Designing a minibinder against a Geobacter rubrerythrin diiron-binding domain-containing protein

The starting design is a 63-residue minibinder with two helices joined by a loop. Its first helix lies along the helices of the target, a rubrerythrin diiron-binding domain-containing protein from Geobacter, and its second adds a smaller patch of contact.

Target sequence: MKLTADVVLQIAMELERRGRTFYESLAIGCGNGRISALAAALAKAELDHLETFTRMRERLPESMRGPNLTDEELMTAADRVRRMVLPRPGVVSETVIASNLAKALDMAIVMEADSVAFYAEAAAGLDGIDADVIAAIVAEEREHLVMLQEVRNLCAAVFTE

Starting design: MKEKIKEAKKMLKEFFDSFLDKLIDYPENKGKKGNSKSFSELLSEYKDELSDLIKKIEKILKK

Structure prediction before any mutation:
């Protein structure tokens, strides 16, 4: 698949929608109040990124705009980025996330790592994508990745024999 | 011996909760002017505090 700026931005918006939904589900379903609050903060960060990518696409020159990808095309392209299974609204239950915090953290770590890889690689050299804005988002996603890794490590230390 | 392990777990739990509180505050404060700690500073403080905690736990478990 040829990745134009317009296509990359549509994929980025889909990845941010999925990430926001994941963190919202974690915030609601987690039995730990502090983890729930952290998940809510991360969901807000994903929403801010979604809005940023949306505005960036809106500002593309008309000559660089393509048609909206169908839901099936977005799903296929987002799955190509993935090494993880992300929950979709109405498909993956909040019960799975609520029942196993360690698994939820592992899923979040994979999700953040895949986003970092995609945004860093896709931002390199595509006209129409603001390089400074992408670099800032990549830096934030890297911070989220480190946060989640450390929380996961401490979670293992605190909750095992 | 069980009492020493219980004490060590309590110390780890308290550290975990404190670190989570800092992480919760970090995303909310990042975009605000004049009062944000860099992520590098936060992480460096975390690693120093964890190292100190591990040393304290090792002393407790050696008794």
């Amino acid at each position: 698949m040829k990745l134009t700026a317009d296509v990359v931005l549509q994929i980025a918006m889909e990845l941010e929608r999925r990430g926001r939904t994941f963190y919202e589900s974690l915030a609601i379903g987690c039995g730990n109040g502090r983890i729930s609050a952290l998940a809510a903060a991360l969901a807000k960060a994903e929403l801010d990124h979604l809005e940023t990518f949306t505005r960036m696409r809106e500002r593309l020159p008309e000559s660089m705009r393509g048609p909206n990808l169908t839901d099936e095309e977005l799903m296929t392209a987002a799955d190509r980025v993935r090494r993880m299974v992300l929950p979709r609204p109405g498909v993956v239950s909040e019960t799975v996330i609520a029942s196993n915090l360690a698994k939820a953290l592992d899923m979040a770590i994979v999700m953040e790592a895949d986003s970092v890889a995609f945004y860093a690689e896709a931002a390199a050299g595509l006209d129409g994508i603001d390089a400074d804005v992408i670099a800032a988002i990549v830096a934030e996603e890297r911070e989220h990745l480190v946060m989640l890794q450390e929380v996961r490590n401490l979670c293992a230390a605190v909750f095992t024999e | 011996m069980k009492e020493k392990i219980k004490e060590a777990k309590k110390m780890l739990k308290e550290f975990f909760d404190s670190f989570l509180d800092k992480l919760i505050d970090y995303p909310e404060n990042k975009g605000k002017k004049g009062n944000s700690k860099s992520f590098s500073e936060l992480l460096s403080e975390y690693k120093d505090e964890l190292s100190d905690l591990i040393k304290k736990i090792e002393k407790i478990l050696k008794k």

The binder's F15, F16, F19, L20, L23 and I24 cover a largely nonpolar surface that includes the target's I35, L38, M147, V151 and L154. Binder D17 and D21 form salt bridges with target R34, while binder Y26 and K30 engage target E143. All structures and binding effects here are computed, not measured.

Problem 1. Would the D17H variant, changed in the first helix, outcompete the starting design for the target?

Solution. No, it is predicted to lose. Histidine still touches target R34 and hydrogen-bonds to it, but the salt bridge is gone. A mostly neutral ring is probably a poorer partner for arginine than a negative charge.

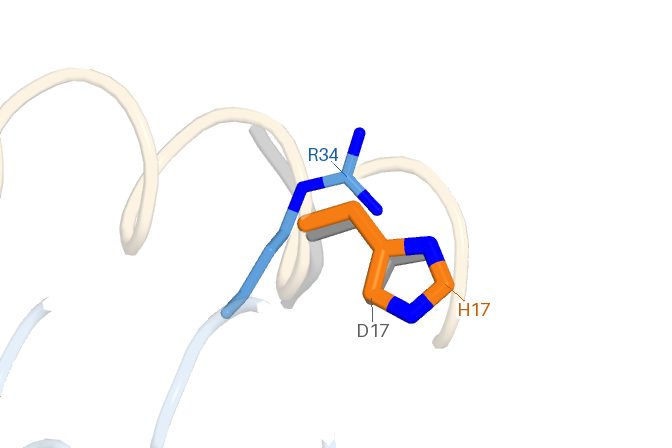
D17H beside target R34, with the old side chain in gray, the new one in orange and the target in blue. Each close-up shows one of several predicted models, with close polar atoms joined by dashes; the description keeps to bonds found in a majority of the models.

Problem 2. Does binding survive P27D, at the end of the first helix, intact?

Solution. Yes, predicted binding is about the same. Aspartate rests against target A41 as proline does, and its charge finds no partner. With nothing gained, proline stays.

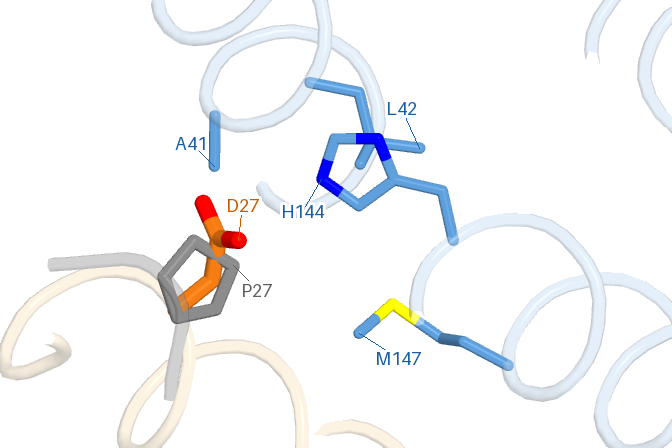
P27D with target A41, L42, H144 and M147.

Problem 3. Is the interaction likely to be reinforced by K62N, late in the second helix?

Solution. No, it is expected to be left as is. Neither residue makes lasting contact with the target, and the change is not kept.

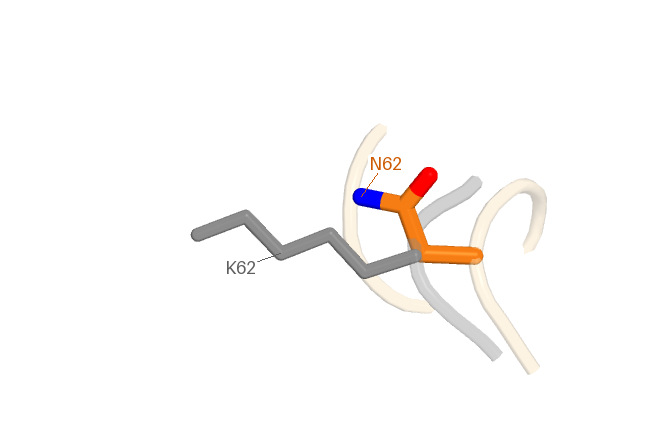
K62N, with no target residue near enough to draw.

Problem 4. How is binding affected by Y26H, in the first helix?

Solution. Very negatively, the prediction says. Tyrosine hydrogen-bonds to target E143 and lies against both it and target M147. The shorter histidine may be unable to do both jobs, though the variant cannot be placed reliably enough to tell.

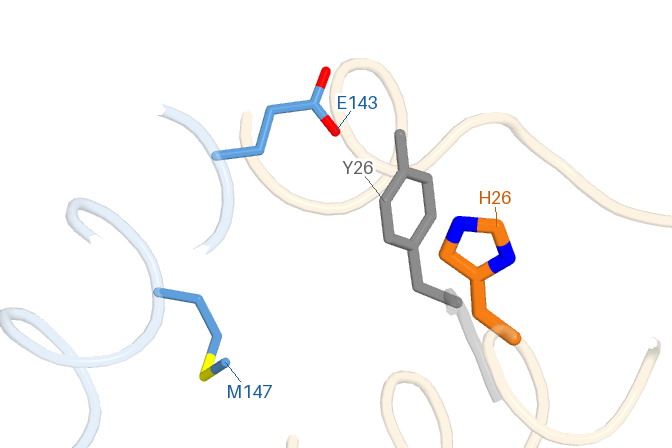
Y26H with target E143 and M147.

Problem 5. What happens to affinity when F16L is introduced into the first helix?

Solution. Predicted affinity rises sharply. Phenylalanine touches target I35, V151, L154, C155, V158 and F159, whereas leucine keeps only L154 and F159. Binder F19 also shifts from target L154 to V151. Lost contacts do not explain a gain, but the smaller nonpolar side chain may let the helix seat more comfortably. This becomes the best design so far, and the variants that follow carry L16.

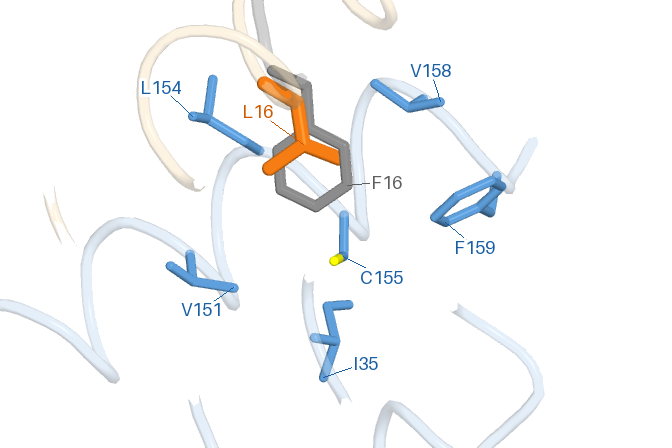
F16L with target I35, V151, L154, C155, V158 and F159.

Problem 6. Would the F15H variant, one position earlier, outcompete the best design so far?

Solution. No, it is expected to lose. Both rings touch target L154, but polar histidine is presumably a poorer match for leucine. A new salt bridge between binder K47 and target E150 does not make up the difference.

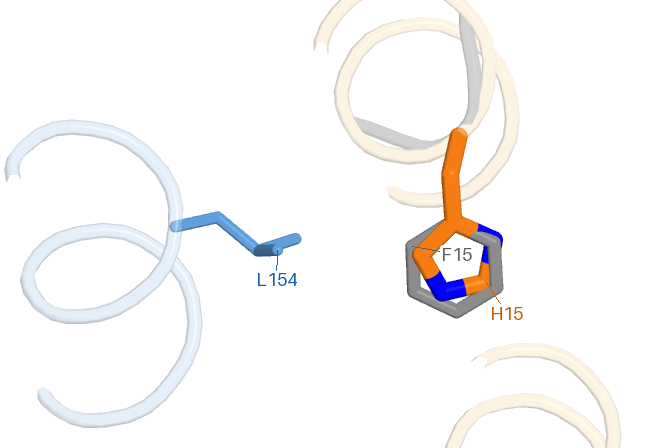
F15H beside target L154.

Problem 7. Does binding survive F19M, in the first helix, intact?

Solution. No, modelled binding weakens greatly. Methionine keeps contact with target E150 but trades V151 for L154, and binder L23 loses target L38. Although binder K47 again pairs with target E150, a flexible chain seems to support this patch less well than a rigid ring.

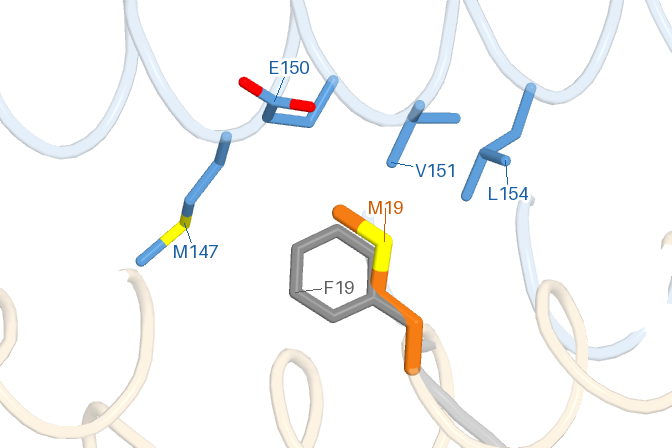
F19M with target M147, E150, V151 and L154.

Problem 8. Is the interaction likely to be reinforced by S36A, in the binder's loop?

Solution. No, little change is predicted. Neither serine nor alanine engages the target consistently, so serine stays.

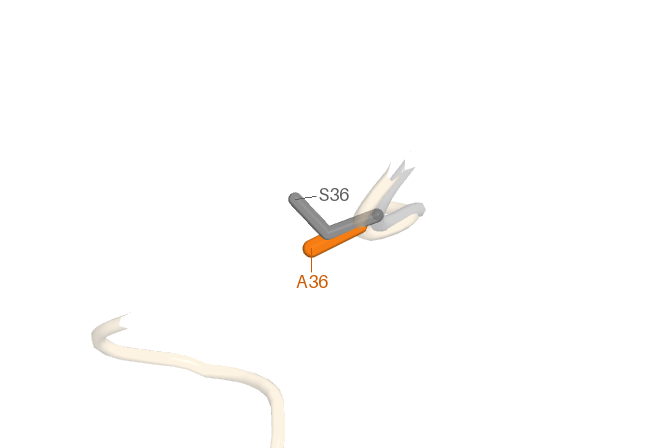
S36A, with no target residue close enough to show.

Problem 9. How is binding affected by L23M, in the first helix?

Solution. Hardly at all, as computed. Methionine keeps leucine's contact with target M147 and gives up target L38, while binder F19 regains target L154. These shifts may cancel out, and leucine is retained.

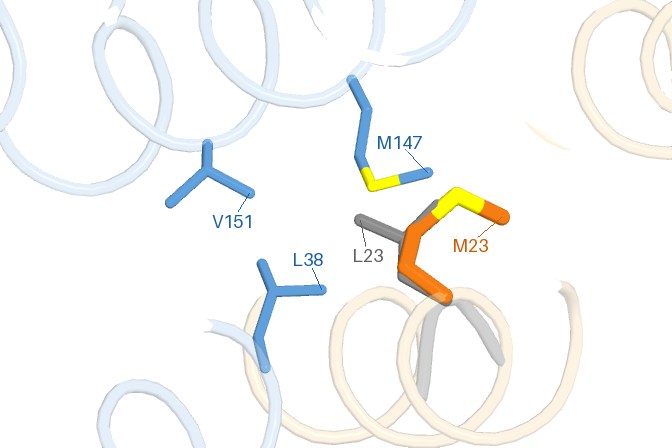
L23M with target L38, M147 and V151.

Problem 10. What happens to affinity when I24M is introduced at the next position?

Solution. Predicted affinity falls steeply. Isoleucine sits against target R34, A37 and L38, while methionine leaves R34 and reaches A41. The branched side chain may fit better here and help steady the arginine that binder D17 and D21 hold.

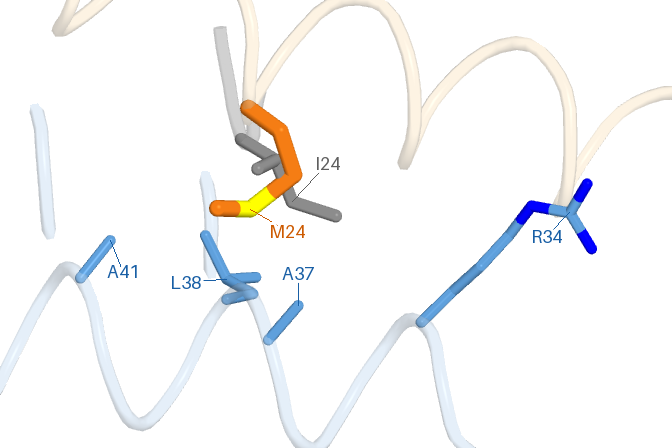
I24M with target R34, A37, L38 and A41.

Problem 11. Would the D17W variant outcompete the best design so far?

Solution. No, it is predicted to lose by a wide margin. Tryptophan spreads over target N32, R34 and F159 and makes a backbone hydrogen bond with R34, but it cannot form the salt bridge. Together with D17H, this suggests that charge matters more here than added surface.

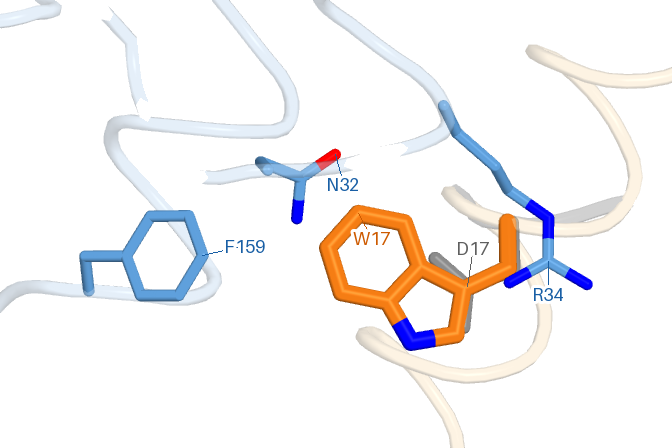
D17W with target N32, R34 and F159.

Problem 12. Does binding survive L16E intact?

Solution. No, it is expected to weaken severely. Leucine's partners are target L154 and F159, and burying a charge among such oily groups is probably costly. No dependable bound arrangement emerges for the variant, so its contacts are unknown.

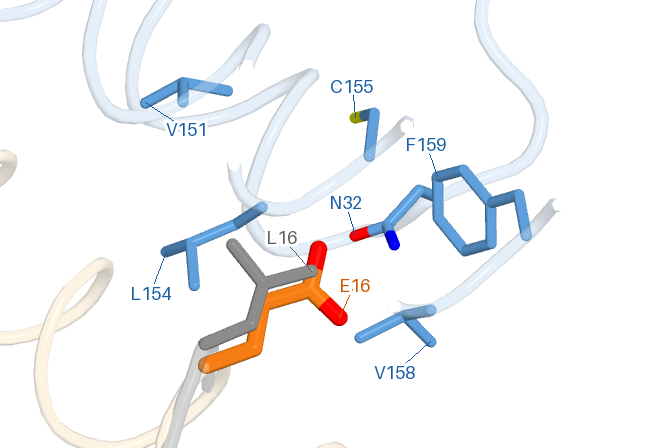
L16E with target N32, V151, L154, C155, V158 and F159.

Problem 13. Is the interaction likely to be reinforced by L50K, in the second helix?

Solution. No, it is predicted to stay much as it is. Leucine only grazes target L154, while lysine forms a salt bridge with target E150. An ion pair at the rim may barely repay the cost of displacing water, and leucine stays.

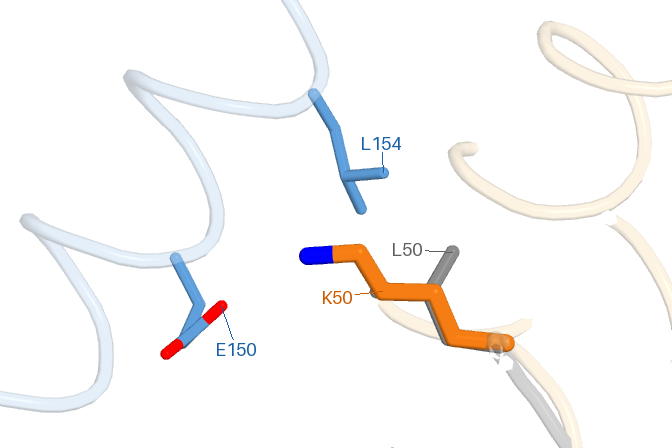
L50K with target E150 and L154.

Problem 14. How is binding affected by Y26H now that the binder carries L16?

Solution. Negatively, by prediction, though the setback is smaller than before. Histidine holds no stable contact, so the hydrogen bond to target E143 and the packing against target E143 and M147 disappear. This supports the idea that tyrosine's reach matters.

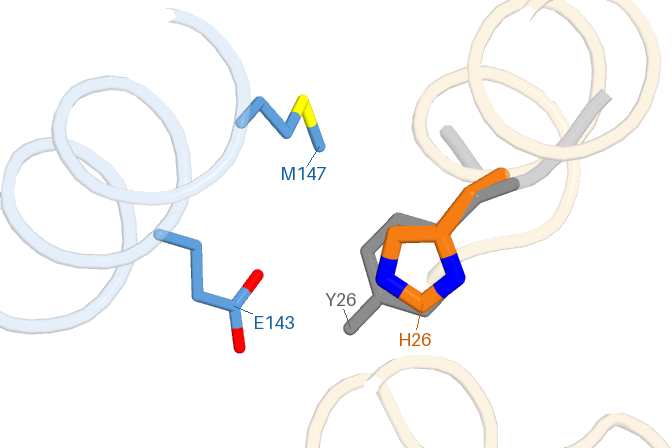
Y26H alongside target E143 and M147.

Problem 15. What happens to affinity when L50V is introduced into the second helix?

Solution. Computed affinity falls. Valine loses leucine's light touch on target L154, although binder L12 now meets target A157 and binder K47 pairs with target E150. The contacts do not readily explain the drop. Valine favors helices less than leucine or lysine does, which could account for both results at this position.

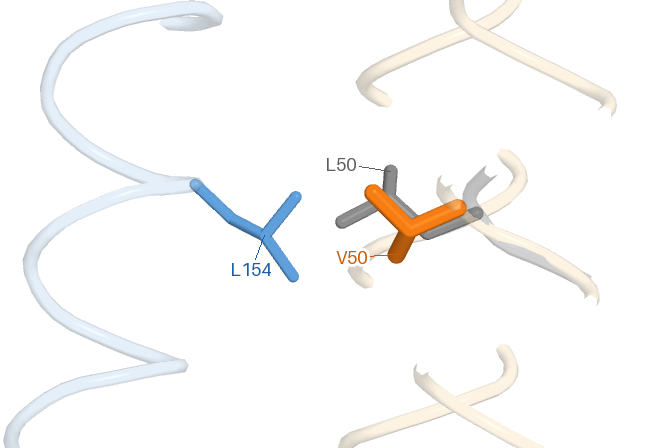
L50V beside target L154.

Problem 16. Would the F19N variant outcompete the best design so far?

Solution. No, it is expected to fall far behind. Phenylalanine covers target E150 and V151, and with asparagine the binder's placement becomes uncertain. As with F19M, losing the broad nonpolar ring is the likely cause.

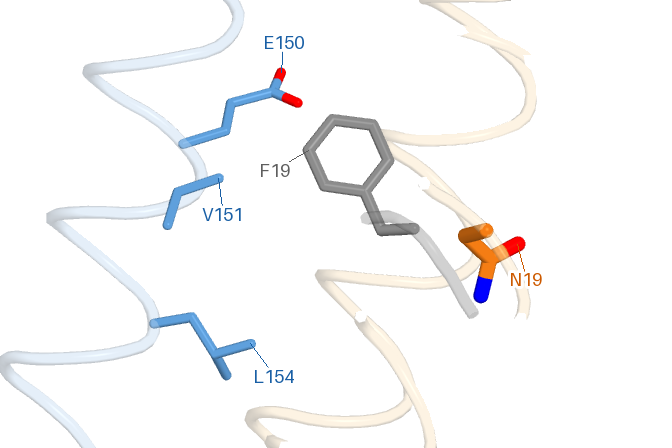
F19N with target E150, V151 and L154.

Problem 17. Does binding survive K13W, in the first helix, intact?

Solution. No, predicted binding is much weaker. Tryptophan touches target V158 and F159 just as lysine does, and binder K9 gains a hydrogen bond to the backbone of target E161. However, binder L16 loses target F159, so the bulky ring may be disturbing its neighbor's fit.

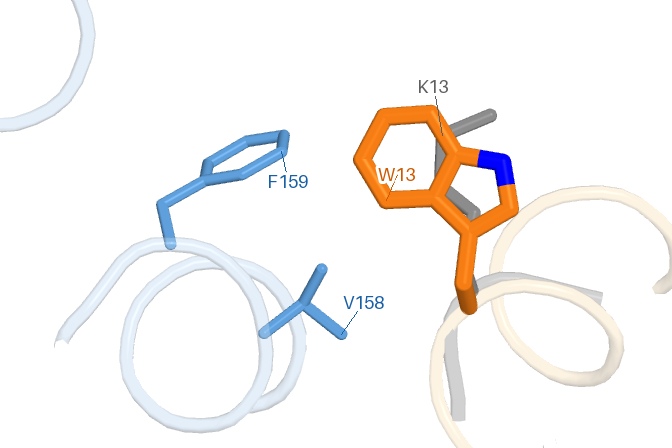
K13W with target V158 and F159.

Problem 18. Is the interaction likely to be reinforced by P27Q, at the end of the first helix?

Solution. Yes, it is predicted to be reinforced. In the best design so far, proline has no lasting contact with the target. Glutamine lies against target A41 and L42 and hydrogen-bonds to target H144, while binder K30 gains contact with target E140. Longer than the aspartate tried earlier, and uncharged, it seems better able to reach a polar partner past nonpolar neighbors. The change is kept.

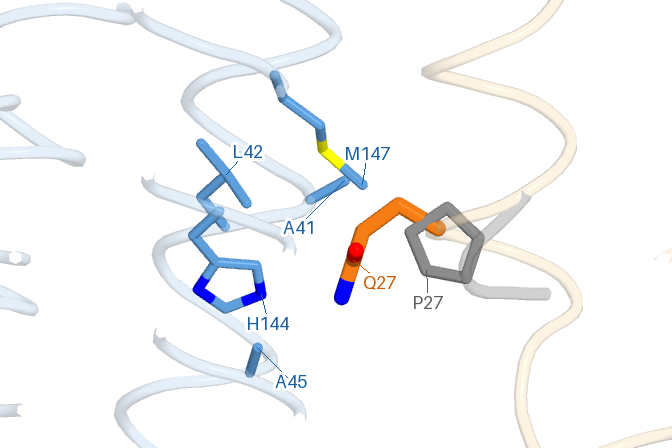
P27Q with target A41, L42, A45, H144 and M147.

The best design overall combines F16L and P27Q. It is predicted to bind far better than the starting design, and its interface is modelled with confidence.

Final design: MKEKIKEAKKMLKEFLDSFLDKLIDYQENKGKKGNSKSFSELLSEYKDELSDLIKKIEKILKK

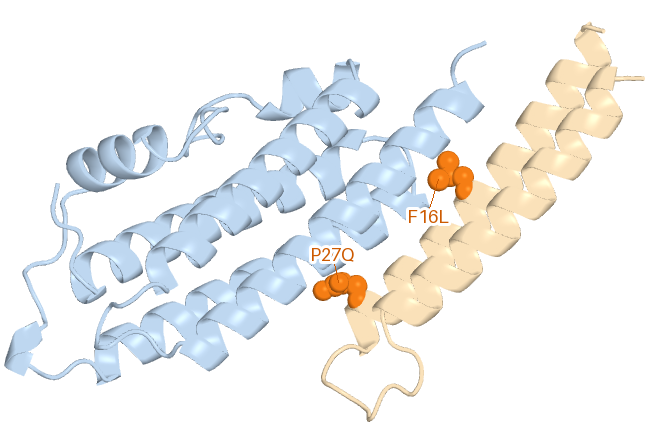
The final complex, with the target in pale blue, the binder in pale orange and the side chains changed by F16L and P27Q as orange spheres.

Against this target, the predictions favor a first helix with a closely fitted nonpolar face. That means leucine at binder position 16 and phenylalanine at 15 against target L154, phenylalanine at 19 over target E150 and V151, and isoleucine at 24 against target R34, A37 and L38. Position 23 accepts leucine or methionine. Binder L20, D21, K30, F39, L43 and Y46 also line the interface, but their preferences are untested.

Around that face, the predictions favor specific polar partners: aspartate at 17 for target R34, tyrosine at 26 for target E143, and glutamine at 27 for target H144. They disfavor polar or charged replacements at 15, 16 and 19, methionine at 19 or 24, tryptophan at 13, loss of the charge at 17, histidine at 26 and valine at 50. Side chains that match the local shape and charge appear to serve better than those that simply touch more of the target.